Interviewer: How does a nanobody grip a site that mixes greasy helical side chains, charged residues and a polar strand? The target is the Lrp/AsnC ligand binding domain-containing protein from a Candidatus Bathyarchaeota archaeon. Numbering runs sequentially along each chain, not by an antibody scheme.

Target: MQISVYILVEVERGEPWQVASEISRIEGVKTAHAVTGQYDIIVYAELDSLETLKDVIKRIHAIEGVQHTQTAVCLP

Starting nanobody: EVQLVESGGGVVQPGGSLRLSCAASGFTFSDIKMYWYRQAAGIERELIASISHTGRAKYVDSVKGRFTISRDNSENTMYLQMNSLRAEDTGLYYCAALELSSLEDIITGLPKYWGQGTLVTVSS

Predicted structure:
């Protein structure tokens, strides 16, 4: 079963582009864009399971500058 | 059973220092992003500092340069060194742990486990 998600990422002010670049390299991430608005990066990922989603979120939080994430799971 | 127990709060004069501790048990501490929050009377809890499982620290602007978050994975303990304290730093200080064990935790990205808090009062 494939899970499609959008992950909204807040970063420290300054350099969302580098964080987005690092996120884009995570397995399962299809896009990671620096954006305007309340959040700094929108991530789209296609993943095998909730366990894989947990691993992706853990990897995002390990990146320097990441403050908070919120995840929307796509409904069919 | 997961427990987070804060200690080290007290009364201090402006310009003073305190060191808070958060002793953790019941989970694999070295894998978990940890947080310090504070709550002043009549205000919602606010995040003030976080530290990733690899030790990378982040601070809100109001405490940057004055507070230092750290962790000792061998003692399952997180610390907050608070220097140059101000009256607006008065509040209840909570440690919190991000554990992504349920879908709700993953969706919200909010800490799952919380301590009971330790009181810091900065007054002259």
């Amino acid at each position: 079963m494939q899970i499609s998600v959008y992950i909204l990422v807040e970063v420290e002010r300054g350099e969302p582009w580098q964080v987005a670049s690092e996120i884009s390299r995570i397995e399962g991430v299809k896009t990671a864009h620096a954006v305007t608005g309340q959040y700094d990066i929108i991530v789209y990922a296609e993943l095998d399971s909730l366990e894989t989603l947990k691993d992706v979120i853990k990897r995002i939080h390990a990146i320097e500058g990441v403050q908070h994430t919120q995840t929307a799971v796509c409904l069919p | 059973e997961v427990q987070l127990v804060e200690s080290g709060g007290g009364v201090v004069q402006p310009g003073g220092s305190l060191r808070l501790s958060c002793a953790a048990s019941g989970f694999t501490f070295s894998d978990i992003k940890m947080y310090w929050y504070r709550q002043a009377a009549g205000i919602e809890r606010e995040l003030i500092a976080s530290i990733s499982h690899t030790g990378r620290a982040k601070y809100v602007d109001s405490v940057k340069g004055r507070f230092t978050i750290s962790r000792d994975n061998s003692e399952n303990t997180m610390y907050l060194q608070m220097n140059s304290l101000r009256a607006e730093d008065t509040g209840l200080y909570y440690c919190a742990a991000l554990e992504l064990s349920s879908l709700e935790d993953i969706i919200t990205g909010l800490p799952k486990y919380w301590g009971q808090g330790t009181l810091v009062t900065v007054s002259s």

Designer: Every structure and outcome here is computed from modelled interfaces, not measured. Each mutant is compared with the parent, the best design so far.

Interviewer: What does Asp31→Arg + Arg56→Thr + Leu100→Ile do to the binder?

Designer: Predicted affinity is lower. In the parent, Asp31 grazes target Lys58, Arg56 rests against target Glu64, and Leu100 meets target Lys54 and Ile57. The mutant cannot be placed reliably, and no single swap can be blamed.

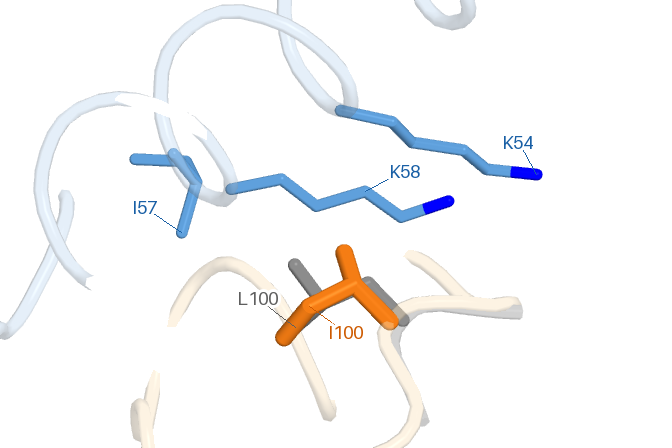
Leu100→Ile near target Lys54, Ile57 and Lys58, with the old side chain gray, the new orange and target residues blue. These views use one predicted model apiece and draw its polar contacts as dashes; the discussion ignores those that don't recur across predictions.

Interviewer: And Thr54→Val, in CDR2?

Designer: It is predicted to be tolerated, with little change, so the parent stays. Replacing a hydroxyl with a methyl turns a glancing touch on target Ala62 into packing, without evident benefit here.

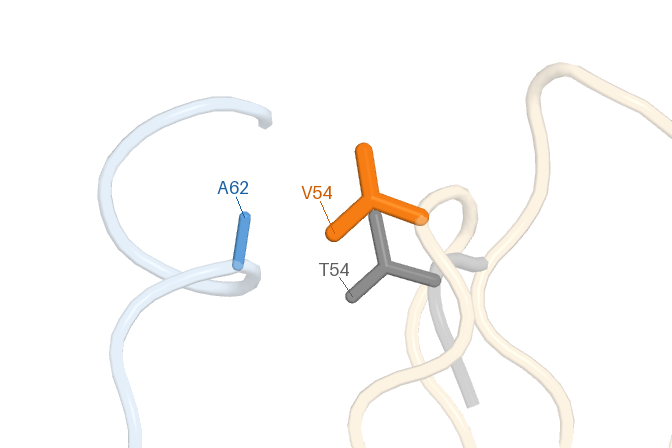
Thr54→Val beside target Ala62.

Interviewer: What about Arg56→Tyr + Tyr59→Thr + Thr108→Glu?

Designer: This mutant is superior by the score and becomes the parent. Tyr56 lies against target Glu64 as arginine did, Thr59 gives up a faint contact with target Glu12, and Glu108 keeps the backbone hydrogen bond to target His68. These similar contacts leave the gain unexplained.

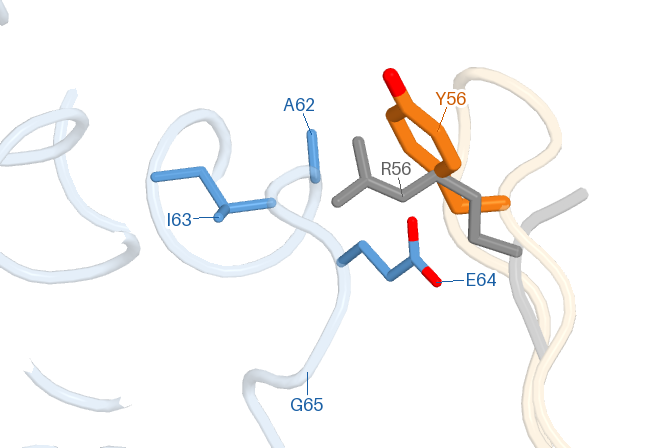
Arg56→Tyr beside target Ala62, Ile63, Glu64 and Gly65.

Interviewer: How does Leu100→Glu fare, in CDR3?

Designer: It is predicted to be severely damaging. Leucine covers Ile57 on the target helix, whereas the mutant has no dependable binding mode. A carboxylate probably pays heavily for shedding water beside that hydrocarbon, despite the target lysines nearby.

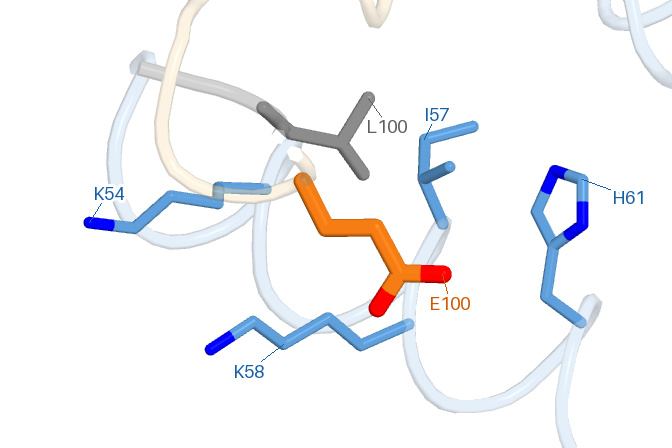
Leu100→Glu near target Lys54, Ile57, Lys58 and His61.

Interviewer: And the binder's Lys58→Leu?

Designer: Predicted affinity is higher, and the swap is kept. Lysine contacts target Glu12, while leucine also reaches target Gly65 and Gln67. A branched, neutral side chain seems to fit this surface better than a flexible, charged one.

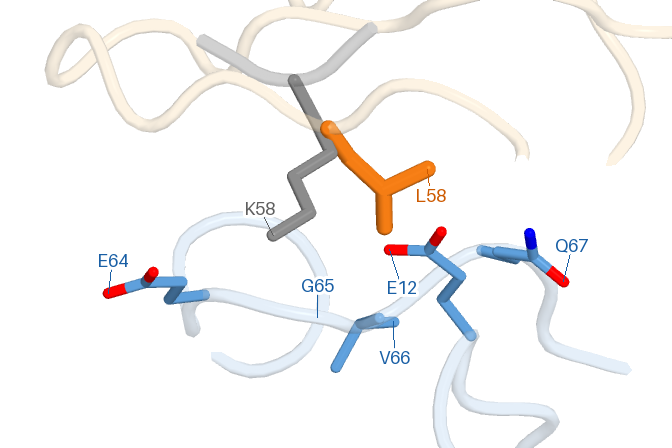
Binder Lys58→Leu beside target Glu12, Gly65 and Gln67.

Interviewer: What happens with Lys33→Tyr, in CDR1?

Designer: The mutant is inferior by the score. Tyrosine still touches target His61 and bonds to the backbone of target Val66, but loses lysine's hydrogen bond to His61. Binder His53 and Leu100 gain contact with that histidine, while Leu98 leaves it and Leu100 leaves target Ile57. The ring may unsettle an arrangement that slender lysine allows.

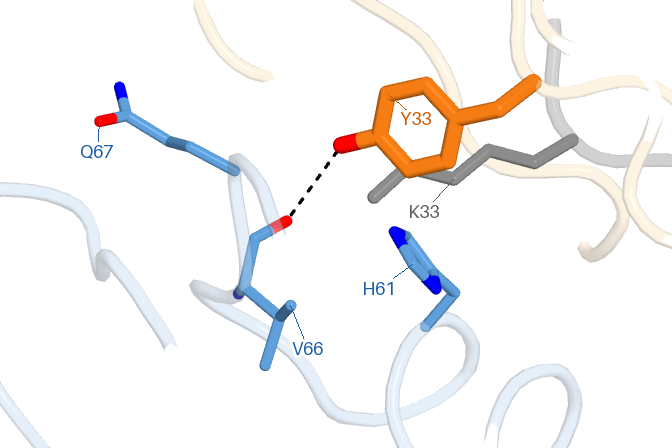
Lys33→Tyr beside target His61, Val66 and Gln67.

Interviewer: What does Thr54→Val do in the current parent?

Designer: Now it is predicted to be strongly advantageous, and it is carried forward. Valine again settles against target Ala62, a good nonpolar match, and binder Asp61 no longer sits near the like-charged target Glu12. That relief may contribute, and the swap's value evidently depends on the surrounding sequence.

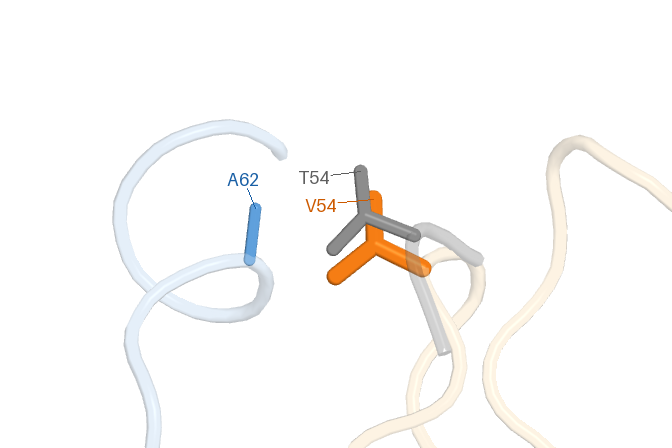
Thr54→Val next to target Ala62.

Interviewer: And Gly109→Tyr?

Designer: Predicted affinity is lower. Glycine only skims target His68 and Thr69, while tyrosine reaches target Ile57 and hydrogen-bonds to target His61 and His68. However, binder Lys33 loses its packing against His61 and its bond to target Val66, and binder Glu108 loses its bond to His68. The new contacts apparently cannot repay those displaced.

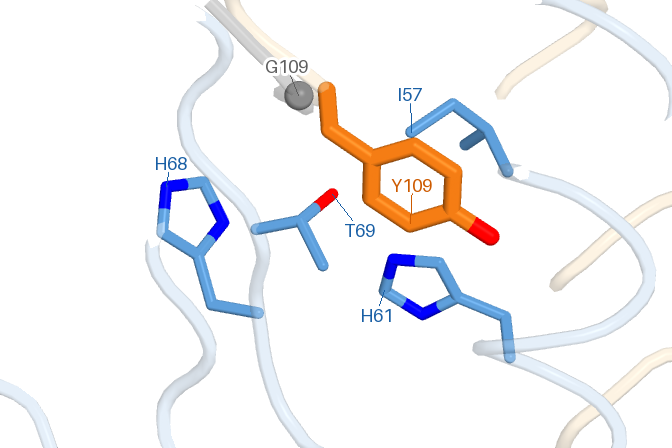
Gly109→Tyr among target Ile57, His61, His68 and Thr69.

Interviewer: What of Lys33→Leu + Leu58→Lys + Ile106→Tyr?

Designer: That mutant is far inferior by the score, with no trustworthy placement. Leucine cannot make Lys33's hydrogen bonds to target His61 and the backbone of Val66 and Gln67, and lysine at 58 undoes an earlier gain. Tyrosine may also crowd the spot where Ile106 meets target Leu50, Leu53 and Lys54. Their shares cannot be separated.

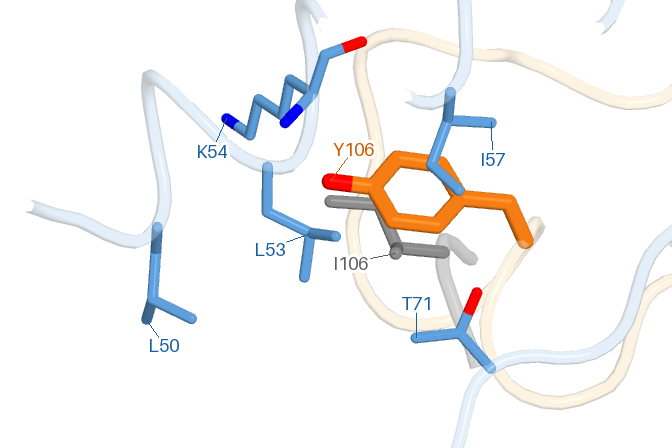
Ile106→Tyr near target Leu50, Leu53, Lys54, Ile57 and Thr71.

Interviewer: How about Val54→Phe?

Designer: Predicted affinity is much lower. Both side chains contact target Ala62, but binder Asp31 loses a salt bridge to target Lys58 while binder Asp61 gains one to target Arg13. The larger ring may shift the binder, though the contacts hardly explain so large a drop.

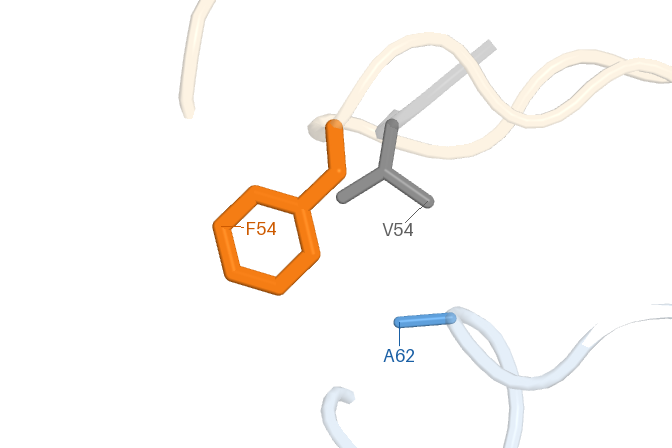
Val54→Phe beside target Ala62.

Interviewer: And Leu98→Phe + Ile106→Trp + Leu110→Lys?

Designer: Together they are predicted to be damaging. Phe98 only brushes target His61, Trp106 trades target Leu50 for Ile57, and Lys110 loses a faint touch on target His68. Binder Tyr35 and Ser101 gain contacts, but Ile107 and Glu108 lose their backbone bonds to the target strand. Added bulk may misalign the loop, though no swap is isolated.

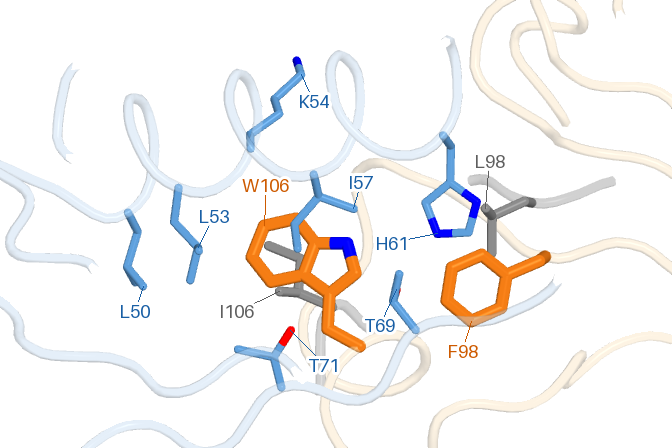
Ile106→Trp and Leu98→Phe near target Leu50, Leu53, Ile57, His61 and Thr71.

Interviewer: What comes of His53→Ala?

Designer: It is inferior by the score. Histidine leans on target Lys58 and Ala62, and alanine seems too short to reach either. The salt bridge from binder Asp31 to target Lys58 also goes, as does binder Tyr56's contact with Ala62, so histidine may steady its neighbours.

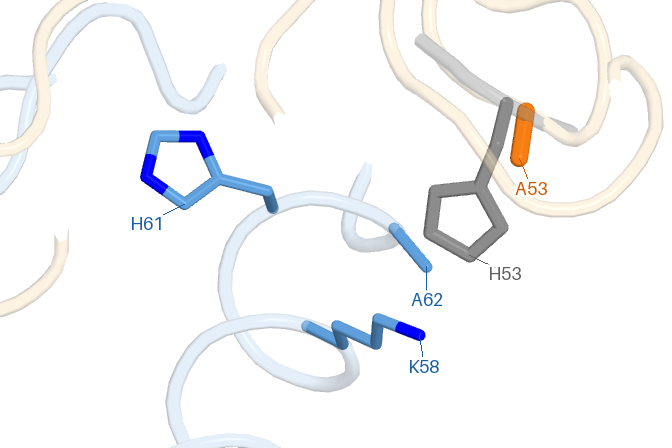
His53→Ala near target Lys58, His61 and Ala62.

Interviewer: And His53→Trp + Leu103→Lys + Ile106→Asn?

Designer: Predicted affinity is far lower, and no convincing complex emerges. The parent's Leu103 and Ile106 share target Leu50, with Ile106 also covering target Leu53 and Lys54. Polar replacements plausibly spoil that hydrophobic patch, but tryptophan could also fit poorly where His53 meets the helix.

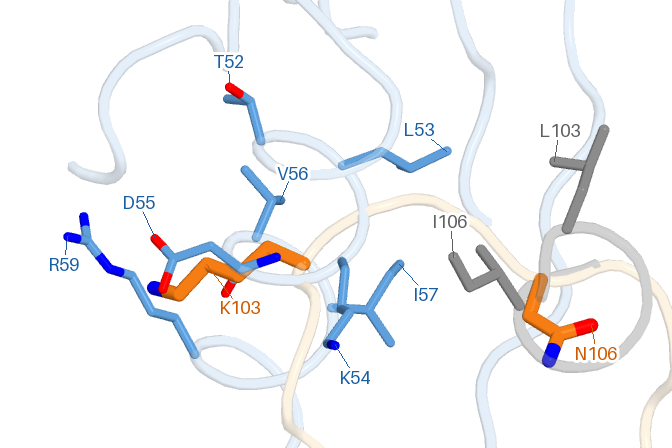
Ile106→Asn and Leu103→Lys, overlaid on the parent's pose, near target Leu53, Lys54 and Ile57.

Interviewer: What about the reversion Glu108→Thr?

Designer: It is predicted to be tolerated, about level with the parent, which keeps glutamate. Either residue bonds to target His68 through its backbone, which may be why the side chain matters little. Binder Asp61 again approaches target Glu12, so that repulsion alone seems minor.

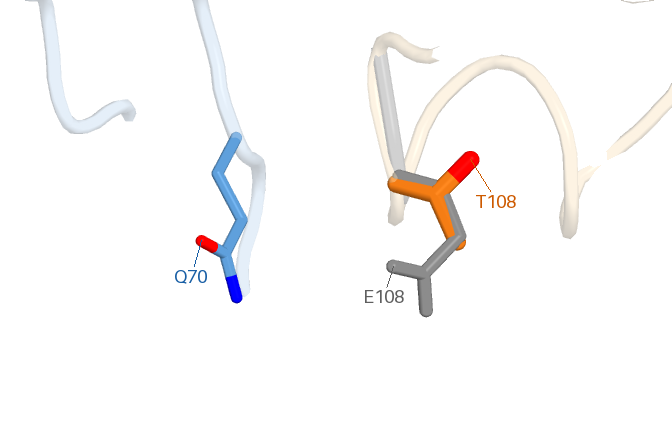
Glu108→Thr beside target Gln70.

Interviewer: And the reversion Tyr56→Arg?

Designer: That one is inferior by the score. Arginine forms a salt bridge with target Glu64 but lacks tyrosine's contact with target Ala62. A ring spanning both may be worth more than a charge pair competing with water. This suggests Tyr56 contributes to the earlier triple mutant's gain.

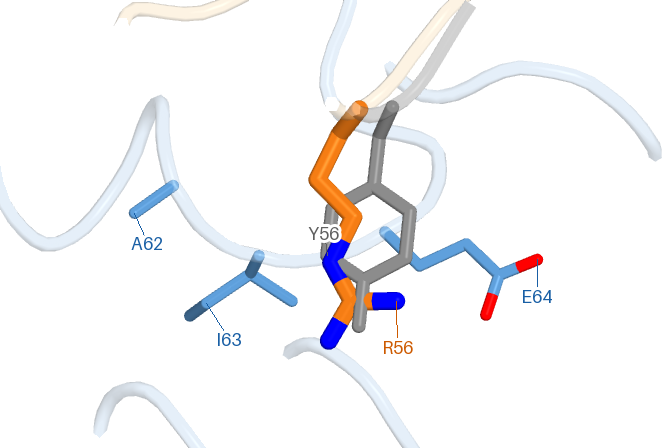
Tyr56→Arg beside target Ala62, Ile63 and Glu64.

Interviewer: How does Ile107→Ser + Glu108→Leu + Gly109→Asn fare?

Designer: It is predicted to be highly damaging. Asn109 gains hydrogen bonds to target Thr69, but Ser107 loses the backbone pairing with target Thr71 and Leu108 the bond to target His68. Together, the swaps probably change how the loop presents its backbone to the strand.

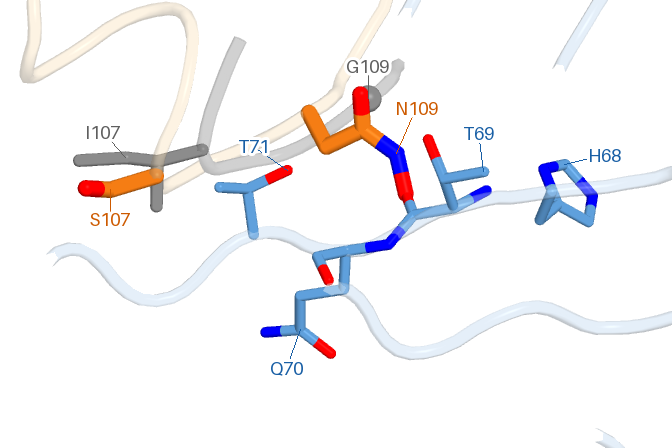
Gly109→Asn and Ile107→Ser along target His68, Thr69, Gln70 and Thr71.

Interviewer: And Leu98→Asn?

Designer: Predicted affinity is much lower. Leucine sits against target His61, whereas asparagine finds no lasting partner, and the backbone bond to target His68 moves from binder Glu108 to Gly109. A polar amide seems a poor substitute for hydrocarbon against the His61 ring.

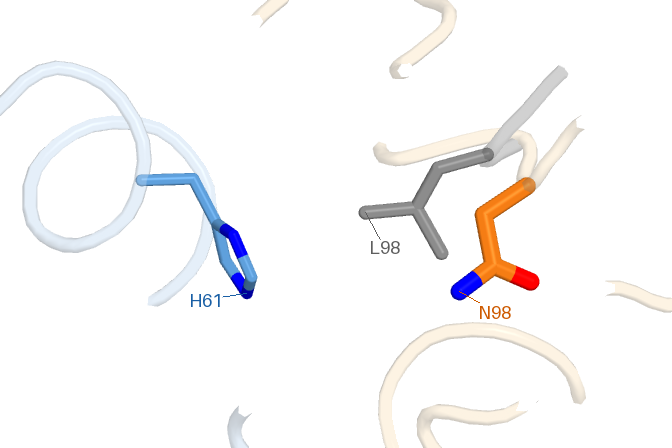
Leu98→Asn beside target His61.

Interviewer: Which design comes out best overall?

Designer: The one carrying Thr54→Val + Arg56→Tyr + Lys58→Leu + Tyr59→Thr + Thr108→Glu. It is far superior to the start by the score, and its interface is confidently predicted.

Its sequence: EVQLVESGGGVVQPGGSLRLSCAASGFTFSDIKMYWYRQAAGIERELIASISHVGYALTVDSVKGRFTISRDNSENTMYLQMNSLRAEDTGLYYCAALELSSLEDIIEGLPKYWGQGTLVTVSS

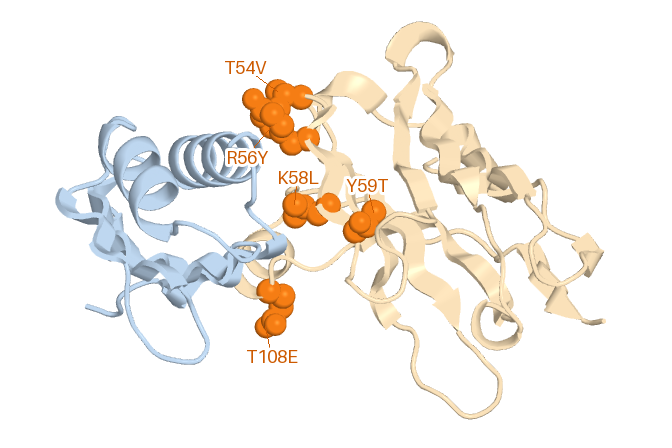
The whole final complex, target pale blue and binder pale orange, with side chains that differ from the start as orange spheres.

Interviewer: So what does this target want from a binder?

Designer: The predictions favor aliphatic CDR3 side chains along the target helix: binder Leu98 on His61, Leu100 on Ile57, and Leu103 and Ile106 around Leu50. They also favor backbone hydrogen bonds from binder positions 106 to 108 to target Thr71 and His68, with glycine kept at 109. In CDR1, Lys33 supplies hydrogen bonds around target His61, and Asp31 pairs with target Lys58.

In CDR2, they favor His53 and compact Val54 against target Ala62, aromatic Tyr56 across target Ala62 and Glu64, and Leu58 by target Gly65 and Gln67. They disfavor polar replacements for the helix-facing leucines, large rings at binder positions 33, 54 and 109, and new contacts gained at the cost of backbone pairing.